# Editing a minibinder against a Bacillaceae thioesterase

A phenylalanine on a helix, its aromatic ring lying near a stretch of beta strand, is the most distinctive residue of this site. The target is a thioesterase from Bacillaceae, possibly one domain of it, and the binder is a 71-residue minibinder. Every structure and binding outcome here is computed rather than measured.

Target sequence: MHKKHQIEVYVRFSETDAVGHVNNTSYFLYFEEARTKLFYEILPNRNKQSSMILASIHCDYVAPAFAGEELVVTTEVSNIGRKSFELQHLLTKKMDGKLVAKASCVTVCYNFIDDHSILIPEHLRDNLKKYQPLALLSKTEEGVHDF

Starting binder: MRYTIDATGRYAGLPFVQKARFNFAADDDDAVERPARLFARTLRDDGHEDVVVTFRDRDGRLRVFRASRRQ

Folding the sequences together gives this model.
């Protein structure tokens, strides 16, 4: 069964530049908040020996957002490797669903005590699969909606 | 105009450099410089070392913003 992870974000005045647009650092923080909340759900007992770290993120900012708007970050798993996985983030306006930004990122499973990457723990892999688009039959019946 | 900001930094203890790339529209080079400097400080304050943030300005020159914690 494919899931989509979503969080809602309210744009505050302090998160905008002098022109009234949400500045670049705020978008980065919105995606970080989404990952943090997702990771709490999929690895709630993480520790220094079995953790995760962001290796890279690529963001494409498509349209502006402004103070007072509510935004939604939708996250899906796009790839699951041996020691790393990829996430896709979409940032949309809650009011009308207009695309504001999108990102892809690579997260590495990591042991901070011994300073090396580790294989994705089995329970984390199982949870990640819940957020990954499944076989074509599943997508046809479960993951396709008109919005 | 479309601009690309590239950022790199190493979170303490990691054996590899973390990377970020941001594509966005801005009116001029000065409108890109402020967020570039802020990204560098934000990464440093989050615990990243050897932070380097770059973009190419309108004339094709590479603008470089660095941040380090030496404490």
């Amino acid at each position: 069964m494919h899931k989509k992870h979503q969080i809602e974000v309210y744009v505050r005045f302090s998160e905008t530049d002098a022109v009234g647009h949400v500045n670049n650092t705020s978008y980065f923080l919105y995606f970080e908040e989404a990952r943090t909340k997702l990771f709490y759900e999929i690895l709630p007992n993480r520790n220094k020996q079995s953790s995760m770290i962001l290796a890279s993120i690529h963001c494409d900012y498509v349209a502006p957002a402004f103070a007072g708007e509510e935004l939604v970050v939708t996250t899906e798993v796009s790839n699951i490797g041996r020691k790393s996985f990829e996430l896709q983030h979409l940032l949309t306006k809650k009011m009308d669903g207009k695309l504001v930004a999108k990102a892809s990122c690579v997260t590495v499973c990591y042991n901070f005590i011994d300073d090396h990457s580790i294989l994705i723990p089995e329970h984390l892999r199982d949870n990640l699969k819940k957020y990954q688009p499944l076989a074509l039959l599943s997508k046809t019946e479960e993951g396709v909606h008109d919005f | 105009m479309r601009y690309t900001i590239d950022a790199t930094g190493r979170y303490a203890g990691l054996p590899f450099v973390q990377k970020a790339r941001f594509n966005f529209a801005a009116d001029d080079d000065d409108a890109v410089e402020r967020p570039a400097r802020l990204f560098a400080r934000t990464l440093r304050d989050d615990g990243h070392e050897d932070v380097v943030v770059t973009f190419r300005d309108r004339d094709g020159r590479l603008r470089v913003f660095r941040a380090s914690r030496r404490q």

Each candidate is made from the best design so far and compared with it.

## Candidate 1: F16L

How does binding shift, if at all, with F16L?

Prediction: It shows no real shift. Leucine keeps binder loop position 16 hydrophobic while giving up the aromatic ring. Neither version has a reliable placement on the target, so there are no contacts to compare. The starting design stays.

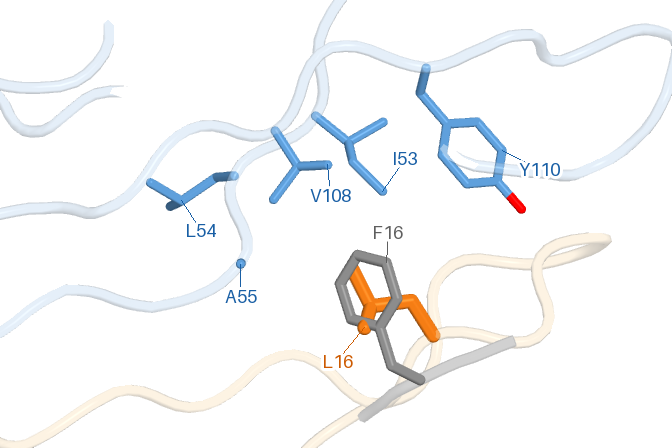
F16L near target Ile53, Ala55, Val108 and Tyr110, with the old side chain gray, the new one orange and target residues blue. Throughout, dashed lines are the polar contacts of just the one model drawn; a bond that most other predictions lack is treated as absent in the text.

## Candidate 2: F22M

Does F22M make the binder bind the target better?

Prediction: No, it is expected to bind worse. A flexible methionine replaces a rigid ring on the binder's second strand. The pose is uncertain before and after, leaving the loss unexplained, and binder Phe22 is kept.

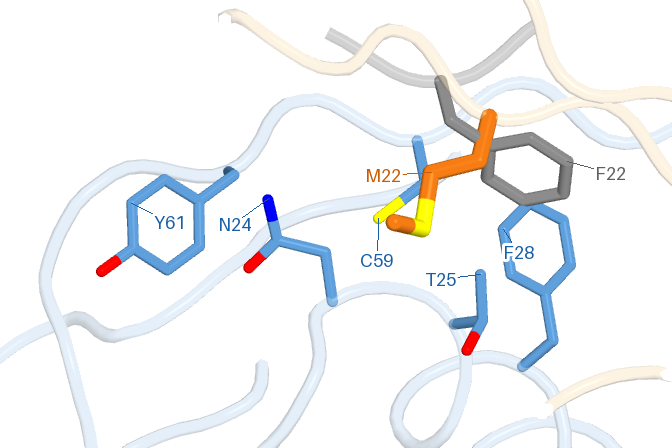
F22M with target Thr25, Phe28, Cys59 and Tyr61.

## Candidate 3: A20L

Is there any binding benefit from A20L?

Prediction: None, it is a predicted liability. Leucine adds bulk to the binder's second strand. Crowding is possible, but there is no dependable pose in which to check that idea. Binder Ala20 remains.

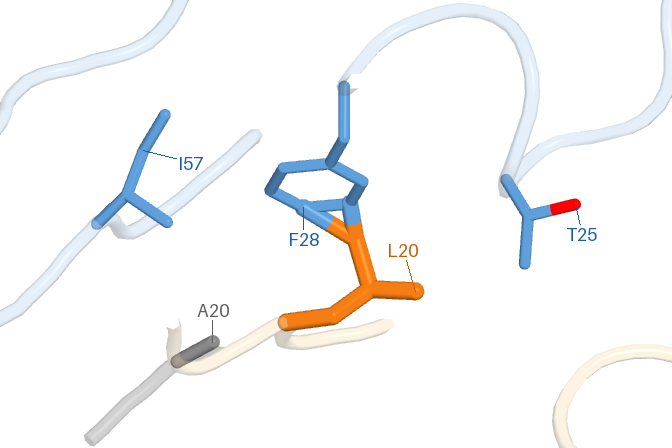
A20L with target Thr25, Phe28 and Ile57.

## Candidate 4: F22E

How does predicted affinity change with F22E?

Prediction: It falls. Glutamate puts a negative charge at a hydrophobic position on the second strand, and the complex remains poorly defined. Since methionine also loses ground, the binder's phenylalanine ring may itself matter. The edit is dropped.

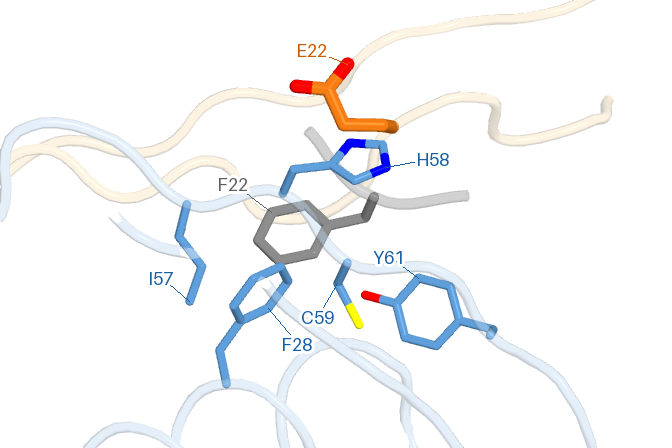
F22E with target Phe28, Ile57, Cys59 and Tyr61.

## Candidate 5: F22Y+N23F

What happens to binding with F22Y+N23F?

Prediction: It likely goes down. On the binder's second strand, position 22 gains a hydroxyl and position 23 trades a small amide for a ring. With the edits made together and no trustworthy pose, neither can take the blame alone. Both are set aside.

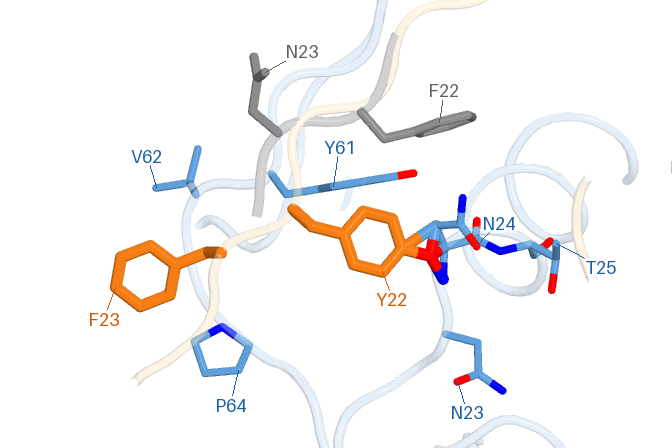
F22Y+N23F near target Asn23, Asn24, Tyr61 and Val62, with the old binder laid onto the new pose.

## Candidate 6: P15R+Q18A

Does binding shift with P15R+Q18A, and if so, which way?

Prediction: Modelled binding shifts sharply upward. The binder now takes a defined position on the target. Its loop residue Arg15 only grazes target Ala55, and its Ala18, on the second strand, just reaches target Ile57.

Such light contacts hardly explain so large a gain. Removing proline may free the loop's backbone, and the small alanine may let the strand approach more closely, but the effects cannot be separated. Both edits are carried forward.

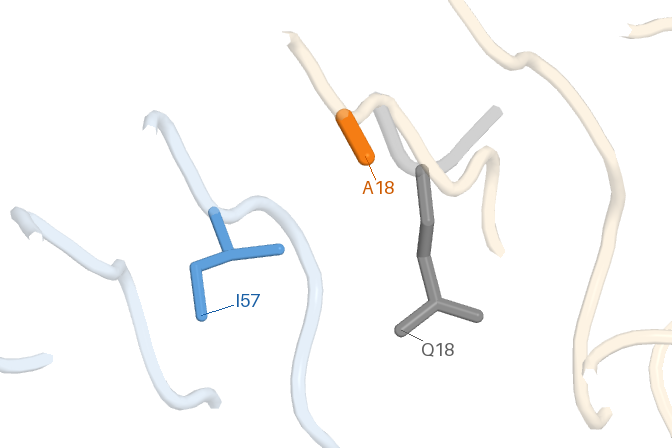
Q18A beside target Ile57, with the old binder laid onto the new pose.

## Candidate 7: K19V

Does K19V improve binding?

Prediction: No, computed binding is far worse. Binder Lys19, on the second strand, forms backbone hydrogen bonds with target Ile57 and Cys59, as neighbouring strands do in a sheet, and rests against target His58. With valine, the binder no longer has a reliable pose. Valine generally suits strands, so the trouble may be the shorter reach of its side chain. Lysine stays.

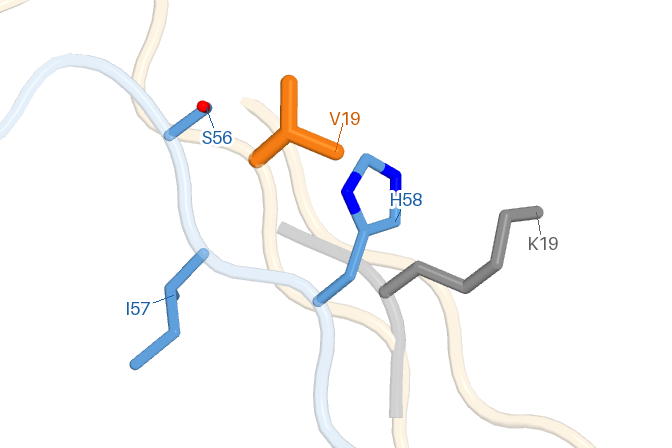
K19V near target Ser56, Ile57 and His58, with the variant laid onto the earlier design's pose.

## Candidate 8: L14K

Does L14K bring any binding benefit?

Prediction: No, it is modelled as a liability. Binder Leu14, in a loop, nestles against target Ile53, Val108, Tyr110 and Phe147. Lysine keeps these contacts except for Val108. Elsewhere, binder Phe16 and Val17 gain target Ser56 and binder Thr42 gains target Phe28, while binder Phe24 loses target Pro64. A charge probably suits this hydrophobic patch poorly, and leucine is retained.

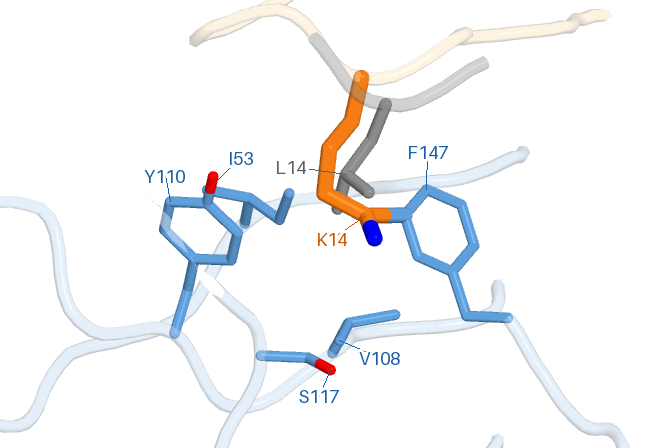
L14K among target Ile53, Val108, Tyr110 and Phe147.

## Candidate 9: F24Y

What change in predicted affinity follows from F24Y?

Prediction: Affinity holds steady. Binder Phe24, on the second strand, lies along target Tyr61, Val62, Ala63 and Pro64. Tyrosine keeps all but Pro64, and its hydroxyl gains no hydrogen bond to the target. The edit is not kept.

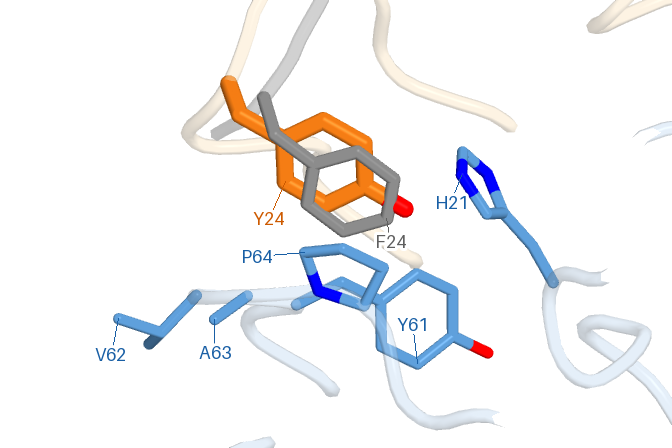
F24Y with target Tyr61, Val62, Ala63 and Pro64.

## Candidate 10: L38F

What happens to binding in the L38F variant?

Prediction: It likely stays put. Leucine and phenylalanine both lean on target Thr25 from the binder's helix. The larger side chain finds no new partner, which may be why it adds nothing. Binder Leu38 stays.

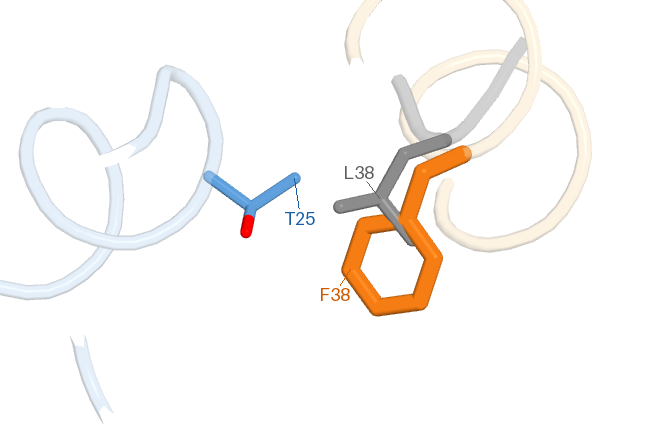
L38F beside target Thr25.

## Candidate 11: P35E

How does binding shift, if at all, with P35E?

Prediction: It shifts strongly upward in the model. Binder Pro35, in the helix, only brushes target Asn24. Glutamate hydrogen bonds to that residue's backbone and sits against target Asn23, while binder Asp27 gains contact with target Val19.

A carboxylate can accept a hydrogen bond from a backbone amide, which proline's ring cannot. That gain, perhaps with a more relaxed helix, seems to outweigh the nearby negative charge of target Asp17. P35E joins the best design so far.

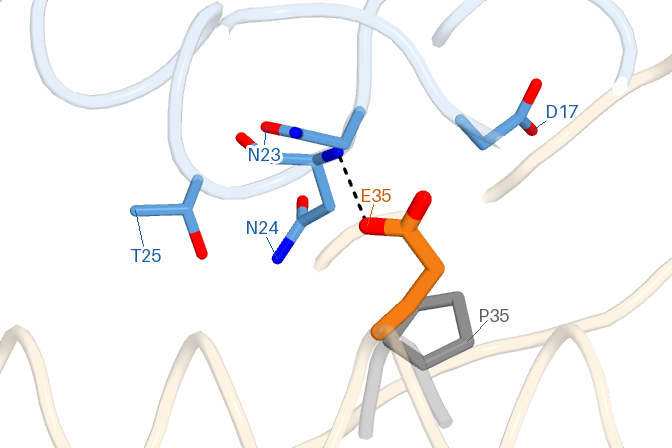
P35E with target Asp17, Asn23, Asn24 and Thr25.

## Candidate 12: V17T

Does V17T make the binder hold the target better?

Prediction: No, expected binding stays about the same. Binder Val17, on the second strand, pairs with the backbone of target Ala55 and Ile57. Threonine has a similar branched shape and preserves those hydrogen bonds, which involve no side-chain atoms. Valine remains.

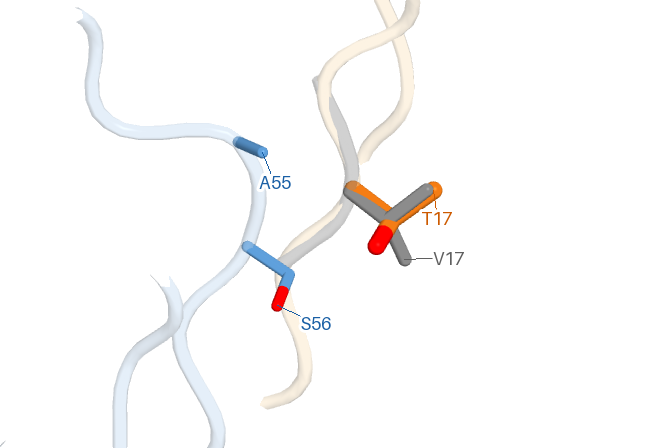
V17T with target Ala55 and Ser56.

## Candidate 13: G9W

Is there any binding benefit from G9W?

Prediction: Yes, a predicted benefit. Binder Gly9, on the first strand, has no consistent contact with the target, whereas tryptophan reaches target Phe28. The pose also moves. Binder Tyr11 gains a hydrogen bond to the backbone of target Leu54 and leaves target Phe112. Binder Leu14 meets target Phe112 and Asp115, and binder Ala12 loses target Tyr110 and Phe112.

Covering an aromatic ring with a broad indole plausibly helps, though the rearrangement may contribute too. G9W is carried forward.

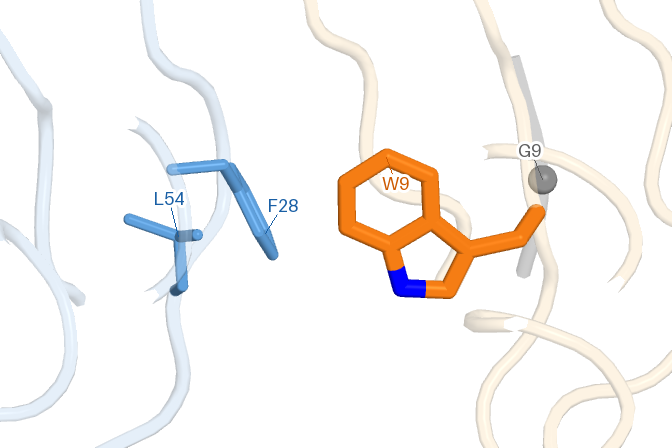
G9W with target Phe28 and Leu54.

## Candidate 14: F24V

How does predicted affinity respond to F24V?

Prediction: It holds steady. In the shifted pose, binder Phe24 touches target Asn24 and Tyr61, and valine keeps only Asn24. Binder Phe22 also loses target Tyr61, but binder Ala25 picks it up, and binder Phe39 gains a backbone hydrogen bond to target Thr25. These exchanges may cancel out. The edit is not adopted.

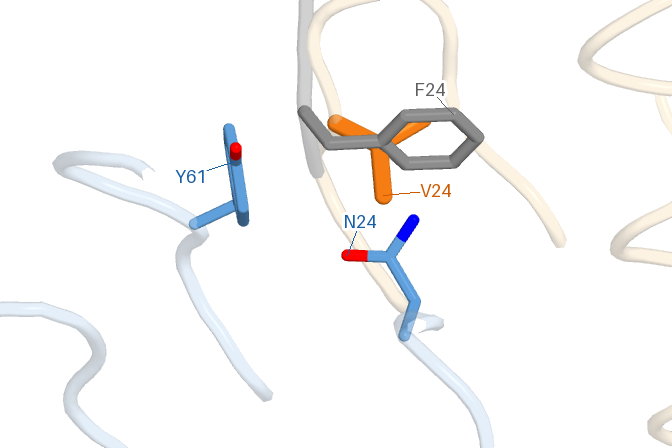
F24V with target Asn24 and Tyr61.

## Candidate 15: F24N+E35K

What becomes of binding with F24N+E35K?

Prediction: It likely drops a long way. Beforehand, binder Phe24 contacts target Asn24 and Tyr61, and binder Glu35 bonds to the backbone of target Asn24. Afterwards, no dependable pose remains.

Lysine might look a good match for target Asp17, but it cannot accept a hydrogen bond as glutamate does. Asparagine also removes hydrophobic surface from the binder's strand. Either edit or both could be responsible, and neither is kept.

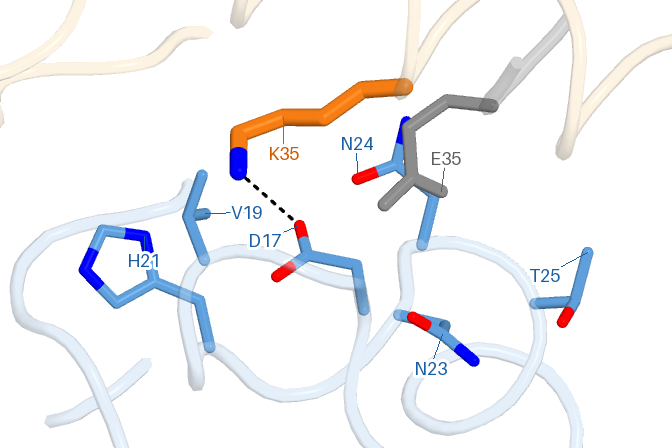
E35K with target Asp17, Asn23, Asn24 and Thr25.

## Candidate 16: K19Y

Does binding shift with K19Y?

Prediction: Modelled binding doesn't shift appreciably. In the current pose, binder Lys19 pairs with the backbone of target Ala55 and Ile57 and lies against target Ser56. Tyrosine preserves all of this and adds contact with target His58. A side chain with some reach may be enough here, although valine was tried from a different pose. Lysine is retained.

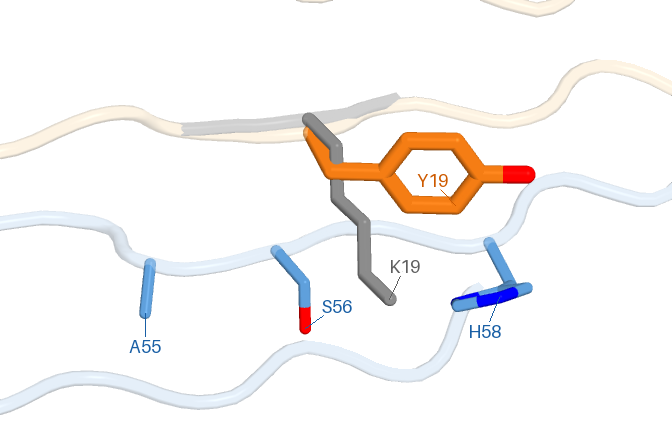
K19Y with target Ala55, Ser56 and His58.

## Candidate 17: K19D+R21I

What change in predicted affinity results from K19D+R21I?

Prediction: It falls steeply. Both second-strand positions keep their backbone hydrogen bonds, binder Asp19 with target Ala55 and Ile57, and binder Ile21 with target Ile57 and Cys59. Isoleucine also touches target His58, as arginine does. However, aspartate loses target Ser56, and binder Phe16 loses target Val108.

These modest losses do not fully explain the fall. Aspartate is short and a poor strand former, and the pair makes the binder more negative, but neither edit is tested alone. Both are rejected.

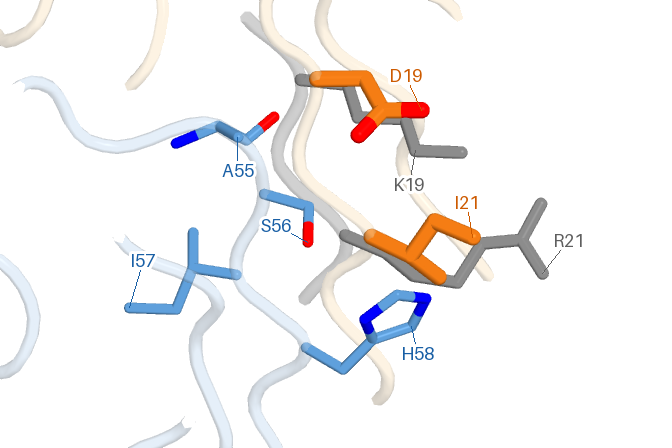
K19D+R21I with target Ala55, Ser56, Ile57 and His58.

## The best design: G9W+P15R+Q18A+P35E

Candidate 13 ranks best overall, with a confidently modelled interface and far better predicted binding than the start.

Final binder: MRYTIDATWRYAGLRFVAKARFNFAADDDDAVEREARLFARTLRDDGHEDVVVTFRDRDGRLRVFRASRRQ

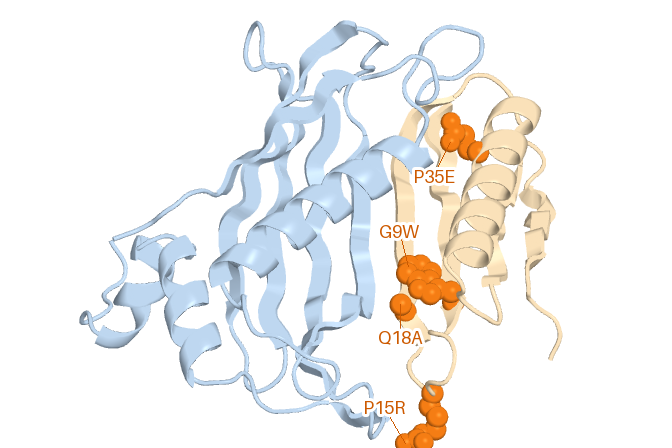
The whole final complex, with the target pale blue, the binder pale orange and the side chains of G9W+P15R+Q18A+P35E as orange spheres.

## What this target wants from a binder

The predictions favor a binder that pairs with the target's strand. Binder Lys19, Arg21 and Asn23 make backbone hydrogen bonds along target Ala55, Ile57, Cys59 and Tyr61, and binder Arg2 adds a salt bridge to target Asp60. Side chains along the binder's strand still matter, with lysine or tyrosine suiting position 19 and alanine faring better than leucine at 20. Binder Ala18 and Arg15 are favored as a pair, ending up against target Ala55 and in a salt bridge with target Asp115, respectively.

Beside the strand, the models favor aromatic cover for target Phe28, supplied by binder Trp9, Phe22 and Phe39. They also favor hydrophobic loop residues, with binder Phe16 against target Ile53, Val108 and Tyr110, and binder Leu14 against target Phe112. On the binder's helix, position 35 does best with a glutamate that reaches the backbone of target Asn24, despite the like charge nearby.

Binder positions 17, 24 and 38 tolerate the single edits tried, without predicted gain. The predictions argue against lysine at 14, valine at 19, leucine at 20, and methionine or glutamate at 22. They also disfavor F22Y+N23F, F24N+E35K and K19D+R21I, each as a combination.